# Changes to a helical minibinder against an HTH psq-type domain-containing protein

The starting design is a 64-residue minibinder that lays two helices against its target, an HTH psq-type domain-containing protein from the Chryseobacterium group. All structures here are computed rather than measured, so every effect on binding is a prediction.

Target sequence: MSEFRYHPEIEGLKVNENGSEILLNDQKIEIKVRKNGKNPFRFIYFKGNQIGLARLILECWGGMPPEPKLTAKHKNGDHTNYHYQNLHWSGNGGNSRFPSKLTPENKREILQKIEEGKGDSEIAKEYGVTRNTIFNLRKKEKK

Starting binder sequence: NELREELERRRNRIMRRIRRIAYELIKEARRRGDEEAVEEILEMYNEMMDLVNEIFQRLRELLQ

Co-folded model of the target and the binder:
């Protein structure tokens, strides 16, 4: 039997670990699905607004976002896996973001730029990844 | 159930405290225009939330 956690700000609303069931004052709420591409989007209606399922699960189980504009995203390519451990808060720090996973080709290019002496901040911006990602690649290549 | 509820309350309090600090750090980084720092702070925040959840899950299992 799955455990439920209450939403910290929406009174009476709770969801289980993988978002298969949502209760409002102990009554089930229907989970809607929008199929506009390869990855169906799951959500609920609440007081006339759509609330993404991933967001609800992450707010109940993974902690509220430090900023309200952040988006709940799946950590891996299994977008049907809504378990809170496969969700995280993602930034939208201005420009549209590419997938964070680097291809082997991109990693090779990054390593070449590192050998050329380019800074981690500059490379991270170019490839849409964090400075820490570049630091970790540099560290693995050196030992 | 009393132990589970107490662990849950403590977990939530720790998460709120971490969230508050993360908010202040992100706000300062944005004020400086350092979007790379914002992304780094957010990455660390996600890792801390995962760790807190892991620790309290293990505590629940240990104390049952």
């Amino acid at each position: 039997m799955s455990e439920f956690r209450y939403h910290p700000e929406i009174e009476g609303l709770k969801v289980n670990e993988n978002g298969s069931e949502i209760l409002l004052n102990d009554q089930k709420i229907e989970i809607k699905v929008r199929k506009n591409g390869k990855n169906p989007f799951r959500f609920i209606y609440f007081k006339g607004n759509q609330i993404g399922l991933a967001r609800l699960i992450l707010e109940c189980w993974g902690g509220m976002p430090p900023e309200p504009k952040l988006t709940a995203k799946h950590k891996n390519g299994d977008h049907t896996n809504y378990h809170y451990q496969n969700l995280h808060w993602s930034g939208n720090g201005g420009n549209s973001r590419f997938p964070s996973k680097l291809t082997p080709e991109n990693k090779r290019e990054i390593l070449q730029k590192i050998e050329e002496g380019k800074g981690d901040s500059e490379i991270a911006k170019e490839y849409g990844v964090t400075r820490n990602t570049i630091f970790n690649l540099r560290k693995k290549e050196k030992k | 159930n009393e132990l589970r509820e107490e662990l849950e309350r403590r977990r939530n309090r720790i998460m709120r405290r971490i969230r508050r600090i993360a908010y202040e750090l992100i706000k300062e980084a944005r004020r400086r225009g350092d979007e790379e720092a914002v992304e780094e702070i957010l990455e660390m925040y996600n890792e801390m939330m995962d760790l807190v959840n892991e620790i309290f899950q293990r505590l629940r299992e240990l104390l049952q």

Binder helix 1 runs along the target loop from M64 to E67 and also meets target R5. Helix 2 touches the same loop, the target strand residues H88 and W89, and the backbone of target W61, with further contacts at target S121, T130 and R131. Each mutant is made from, and compared with, the running best, initially this design.

## I26Q+N53F

Binder I26, in helix 1, rests against target P66 and E67. N53, in helix 2, hydrogen-bonds to target R5 and the W61 backbone and touches Y84. The mutant is classed as strongly affinity-reducing in the prediction. No reliable pose emerges. Lost nonpolar contact at 26 or lost hydrogen bonds at 53 could each be responsible.

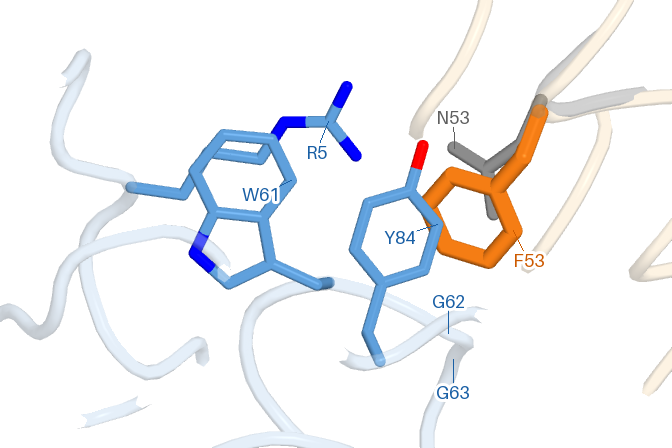
N53F, overlaid on the earlier pose near target R5, W61 and Y84, with the old side chain gray, the new one orange and target residues blue. These views use one predicted model apiece and draw its polar contacts as dashes; some don't hold up in repeat predictions, and the text doesn't count them.

## Y45W+N46L

In helix 2, binder Y45 hydrogen-bonds to the target M64 backbone and contacts P66. N46 lies against target H88 and W89, bonding to the W89 backbone. The pair reads as a large loss for predicted binding. The binder cannot be placed with confidence. Tryptophan lacks the tyrosine hydroxyl and leucine has no polar group, so both backbone bonds may be disrupted.

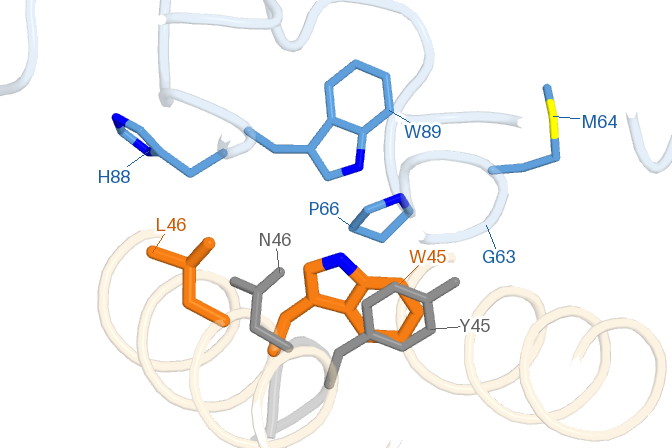
Y45W+N46L beside target M64, P66, H88 and W89.

## E35R

Binder E35, in helix 2, has no consistent partner on the target. If E35R is applied, binding is expected to stay about flat. R35 also finds no partner, which probably explains why reversing the charge matters little. The pose shifts and binder E8 gains a salt bridge to target R5, but the starting design remains the running best.

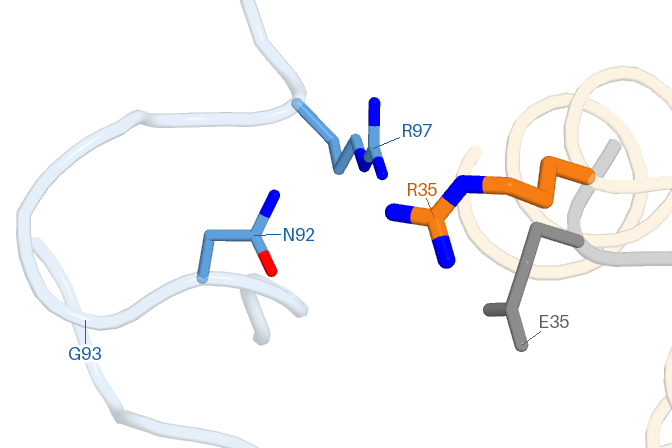
E35R with target N92, G93 and R97.

## Y45E+N53K

Binder Y45 and N53 hydrogen-bond to the target backbone at M64 and W61, respectively, and N53 also bonds to target R5. In silico, affinity declines sharply relative to the running best. The model finds no dependable pose. Glutamate removes the ring beside target P66, while lysine would bring positive charge near target R5. Either could be damaging.

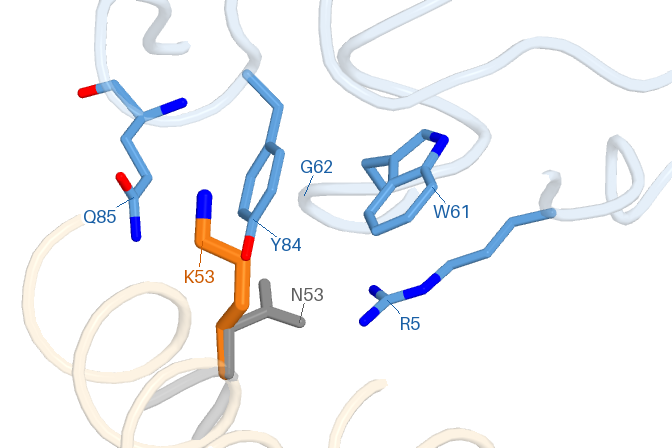
N53K, overlaid on the earlier pose near target R5, W61 and Y84.

## L42I

Binder L42, in helix 2, contacts target P66, L70, W89 and S90. This change is classed as affinity-enhancing in the prediction and is carried forward. I42 touches only target L70, the pose shifts, and binder E8 forms a salt bridge with target R5. The branched side chain may let the helix settle differently, but the contacts do not explain the gain: E35R produced the same bridge without benefit.

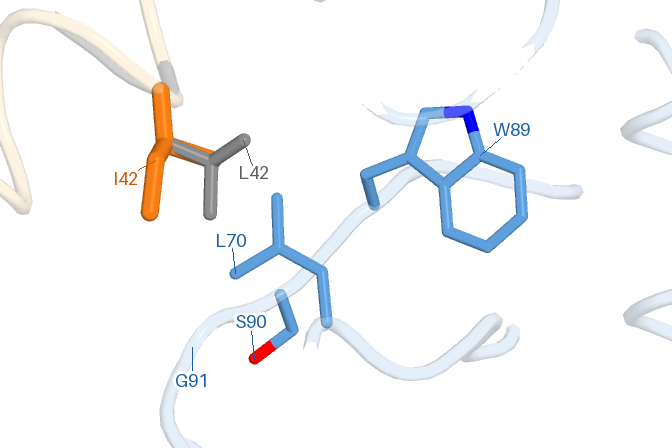
L42I, with the old binder overlaid on the new pose, near target L70, W89 and S90.

## R19M

Binder R19, in helix 1, stretches along target M64, P65 and P66 and hydrogen-bonds to the P65 backbone. The change amounts to a large predicted loss for binding. No credible pose remains. Methionine is long and flexible but cannot replace arginine's hydrogen bond, which this version of the binder may depend on.

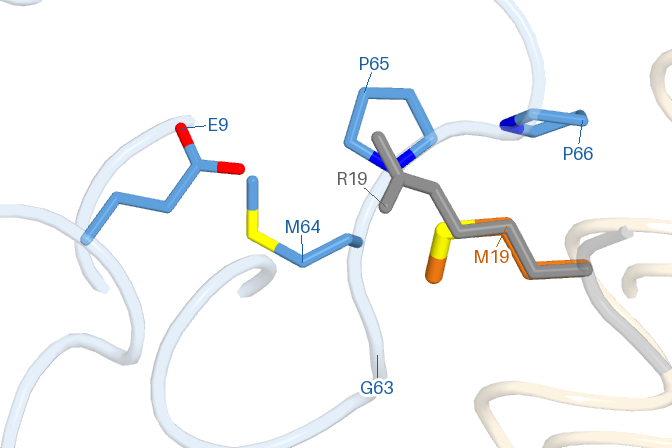
R19M, overlaid on the earlier pose near target M64, P65 and P66.

## E8R+R19M

Binder E8, in helix 1, lies against target R5 in a salt bridge, while R19 follows the target loop from M64 to P66. With both changes applied, binding is expected to fall steeply. The placement is again uncertain. E8R would turn attraction to target R5 into repulsion, but R19M alone already loses the pose, so any added cost is unknown.

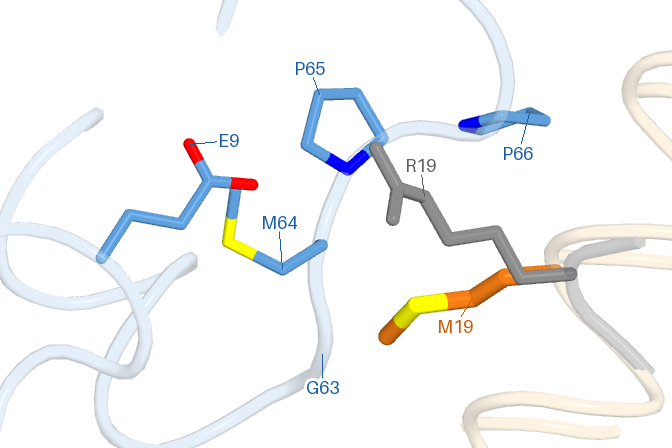
R19M from the double mutant, overlaid on the earlier pose near target M64, P65 and P66.

## E35R+M49I

In helix 2, binder E35 makes no lasting target contact and M49 only grazes target G62. Computed affinity improves over the running best, and both changes join L42I. R35 remains unpartnered, while I49 brushes target G62 and W89. A compact hydrophobic side chain may fit better here. E35R was neutral earlier, which points toward M49I, although that change is not tested alone.

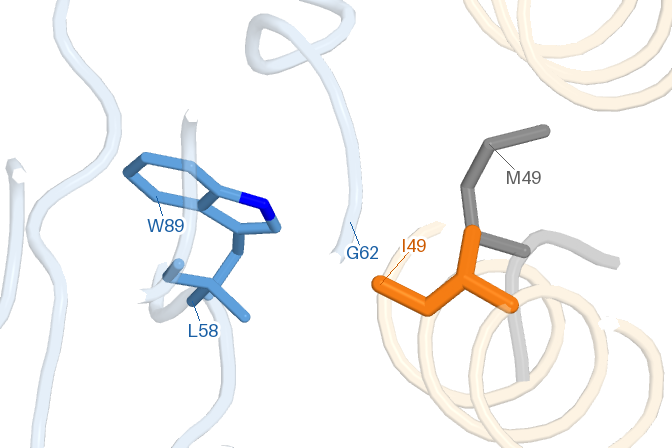
M49I near target L58, G62 and W89.

## R19L+E36Q

Binder R19 now hydrogen-bonds to the backbone of both target M64 and P65 and lies along the loop to P66. E36, in helix 2, no longer has a regular target partner. The predicted classification is affinity-neutral, and neither change is kept. L19 touches target M64 and P66, Q36 stays free, and binder Y23 loses contact with target P66. Nonpolar contact at 19 may offset the missing hydrogen bonds in this background.

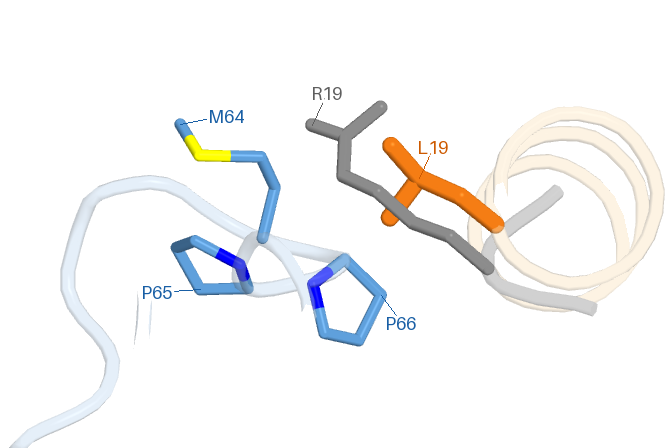
R19L beside target M64, P65 and P66.

## R19M+Y23A

Binder R19 contacts target M64 through P66 and bonds to that loop's backbone. Y23, one turn along helix 1, rests on target P66. Together the changes are a predicted gain for binding, and both are carried forward.

M19 covers all three loop residues and A23 still touches target P66. As the pose shifts, binder R11 trades its backbone bond from target W61 to G62, and binder N53 gains a hydrogen bond to target R5. Binder E8 rests against R5 but loses the salt bridge. Removing the bulky tyrosine may let methionine settle against the loop. However, E35R+M49I has also been added since R19M lost the pose, so the reversal cannot be assigned to Y23A alone.

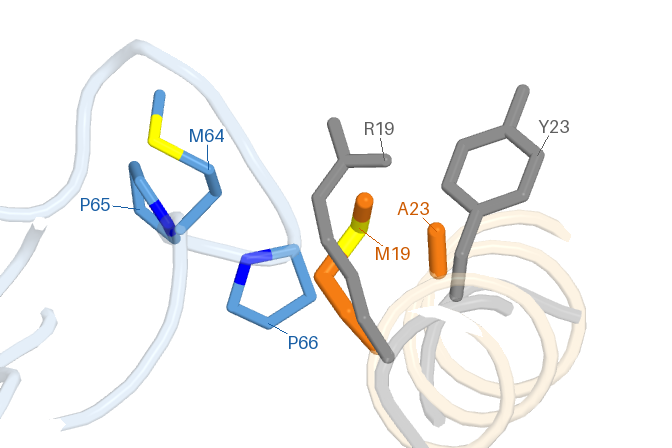
R19M+Y23A beside target M64, P65 and P66.

## D50F

Binder D50, in helix 2, forms a salt bridge with target K75. If it becomes phenylalanine, modelled binding goes down. F50 leans on target Q85, and binder N53 gains a bond to the target G62 backbone. These additions apparently do not make up for the lost charge pair.

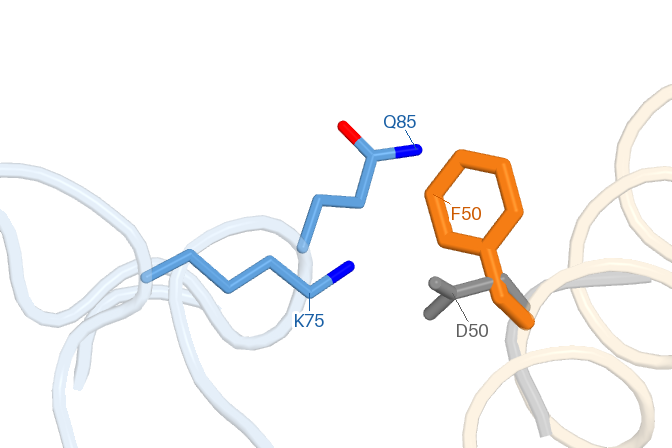
D50F, with the old binder overlaid on the new pose, near target K75 and Q85.

## N12M

Binder N12, in helix 1, has no persistent target contact. In silico, the mutant's affinity improves over the running best, and N12M is kept. M12 reaches target P8, binder E8 regains its salt bridge to target R5, and binder R11 adds a bond to the target C60 backbone. The longer, nonpolar side chain probably suits the proline ring and steadies this end of the helix.

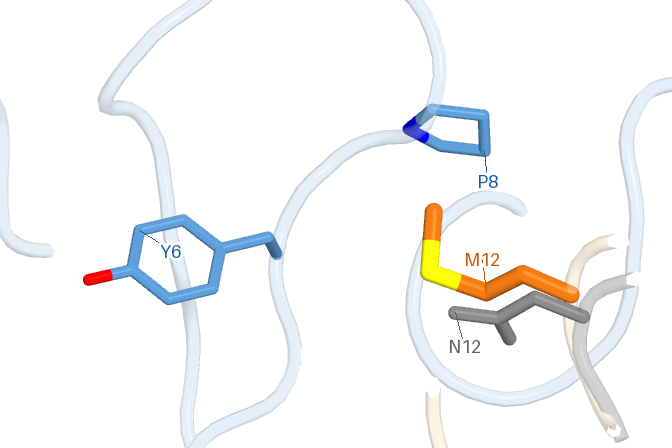
N12M near target Y6 and P8.

## N46F+N53Y

Binder N46 bonds to the target W89 backbone beside H88, and N53 bonds to target R5 and the W61 backbone beside Y84. The prediction classes this mutant as strongly affinity-reducing. It yields no trustworthy pose. Large rings may crowd sites where small amides make hydrogen bonds, though the two effects cannot be separated.

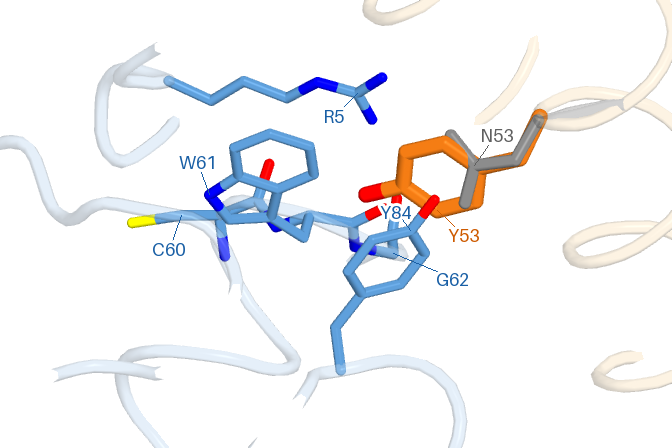
N53Y, overlaid on the earlier pose near target R5, W61 and Y84.

## R11W

Binder R11, in helix 1, lies against target R5 despite their shared charge and hydrogen-bonds to the target backbone at C60 and G62. The change is a large loss for predicted binding. W11 contacts target R5, W61 and G62 but makes neither bond. Binder E8 no longer rests against target R5 and comes near the like-charged target E3. The backbone bonds seem to be worth more than relief from arginine repulsion.

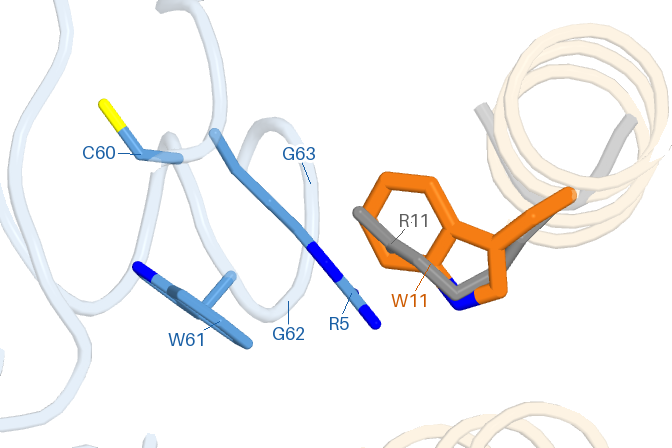
R11W near target R5, C60, W61 and G62.

## A23V+N46Y

Binder A23 touches target P66, while N46 sits against target H88 and W89 and bonds to the W89 backbone. If both changes are applied, binding is expected to drop sharply. The model cannot settle on a pose. Losing the amide at 46 is a plausible cause, as in the other N46 mutants, but valine may also fit poorly at 23.

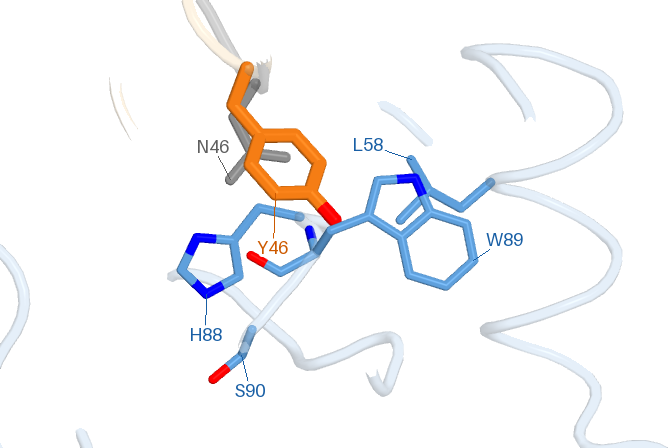
N46Y, overlaid on the earlier pose near target H88, W89 and S90.

## Y45F

Binder Y45 now contacts target M64, P66 and W89 and retains its hydrogen bond to the M64 backbone. Computed affinity falls far below the running best. No convincing pose is found. Phenylalanine differs only by the missing hydroxyl, which strongly suggests that this hydrogen bond helps to locate the binder.

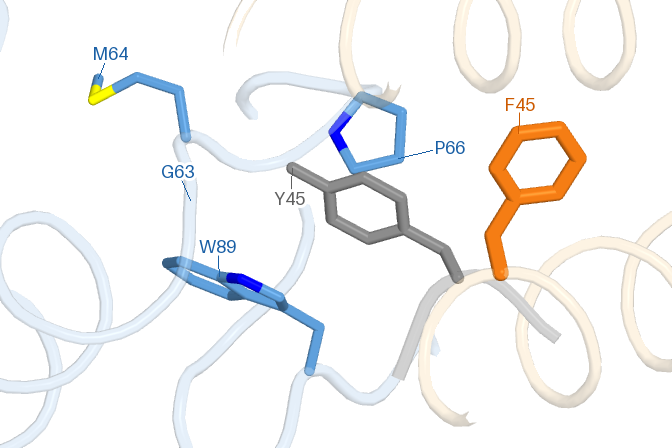
Y45F, overlaid on the earlier pose near target M64, P66 and W89.

## Y45L

This change replaces both the ring and the hydroxyl with which binder Y45 meets target M64, P66 and W89. Its predicted classification is strongly affinity-reducing. In a shifted pose, L45 touches only target P66. Binder R11 loses its contact with target R5 and its bond to G62, and binder M12 leaves target P8.

New contacts form between binder R4 and target E3, binder R11 and the target W61 backbone, and binder M15 and target G62. They apparently cannot replace the tyrosine's anchoring.

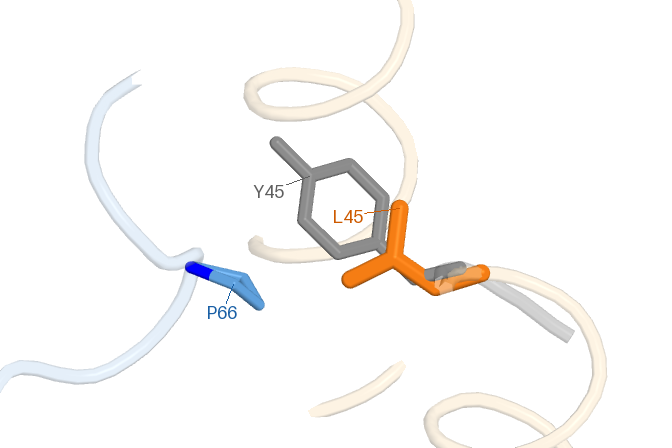
Y45L, with the old binder overlaid on the new pose, beside target P66.

## R11L+Y45L

Binder R11 bonds to the target backbone at C60 and G62, and Y45 does so at M64. The pair represents a large predicted loss for binding. Unlike Y45L alone, it leaves no reliable pose. Neither leucine side chain can form hydrogen bonds, so the mutant probably loses an anchor on each helix.

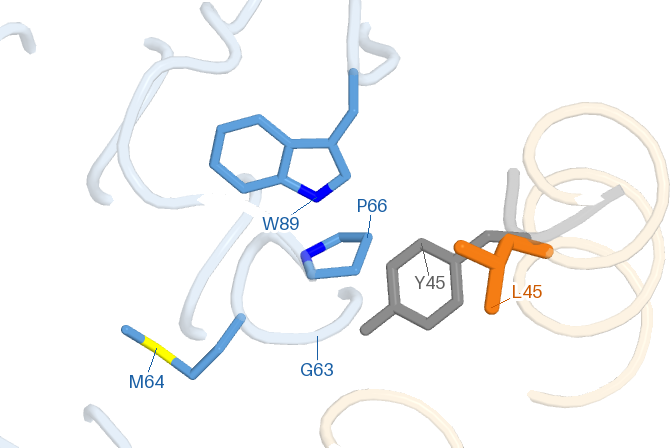
Y45L from the double mutant, overlaid on the earlier pose near target M64, P66 and W89.

## M15Q

Binder M15, in helix 1, makes only glancing contact with target G62 and G63. With M15Q applied, modelled binding goes down. Q15 touches target G62 and bonds to the W61 backbone. However, binder E8 loses its contact and salt bridge with target R5, and binder R11 loses its bond to target C60. The new hydrogen bond seems to come at the expense of neighboring ones.

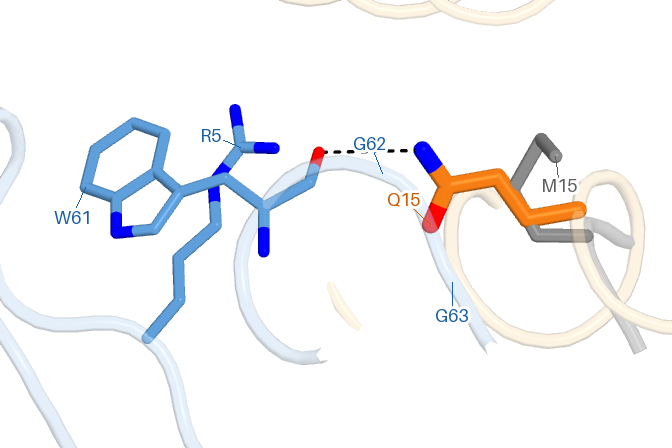
M15Q near target R5, W61, G62 and G63.

## The final design and what the target favors

The best design overall is N12M+R19M+Y23A+E35R+L42I+M49I. It is predicted to bind far better than the starting design, with a confidently modelled interface.

Final binder sequence: NELREELERRRMRIMRRIMRIAAELIKEARRRGDREAVEEIIEMYNEMIDLVNEIFQRLRELLQ

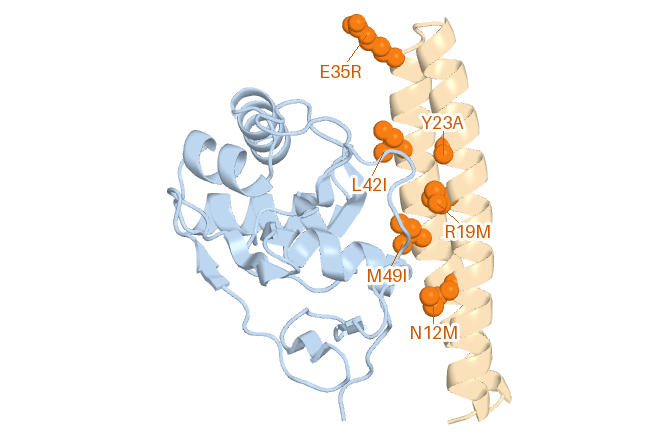
The whole final complex, with the target pale blue, the binder pale orange and side chains that differ from the start as orange spheres.

The predictions favor a binder that hydrogen-bonds to the target's exposed backbone. The clearest requirements are tyrosine at binder position 45, bonding to target M64, and arginine at 11, bonding to target C60 and G62. The asparagines at binder 46 and 53, which reach the target W89 and W61 backbones, also appear worth keeping, although each was changed only alongside another residue.

Around these anchors, the models favor nonpolar side chains of modest bulk. Binder M12 meets target P8, and binder M19, A22, A23 and I26 line the target loop from M64 to E67. Binder I42 lies against target L70 and W89, and binder I49 against target G62. Methionine at 19 depends on context, and is favored only in the design that also carries Y23A and E35R+M49I.

Complementary charges complete the predicted interface: binder E8 with target R5, binder R30 with target E67, binder E43 with target K101, binder D50 with target K75, and binder R60 with target E3. Of these, only D50 was changed alone, at a predicted cost.

The predictions argue against trading backbone hydrogen bonds at binder 11, 45, 46 or 53 for hydrophobic bulk, replacing the acid at 50 with a ring, or introducing glutamine at 15, where a new bond appears to disturb existing ones.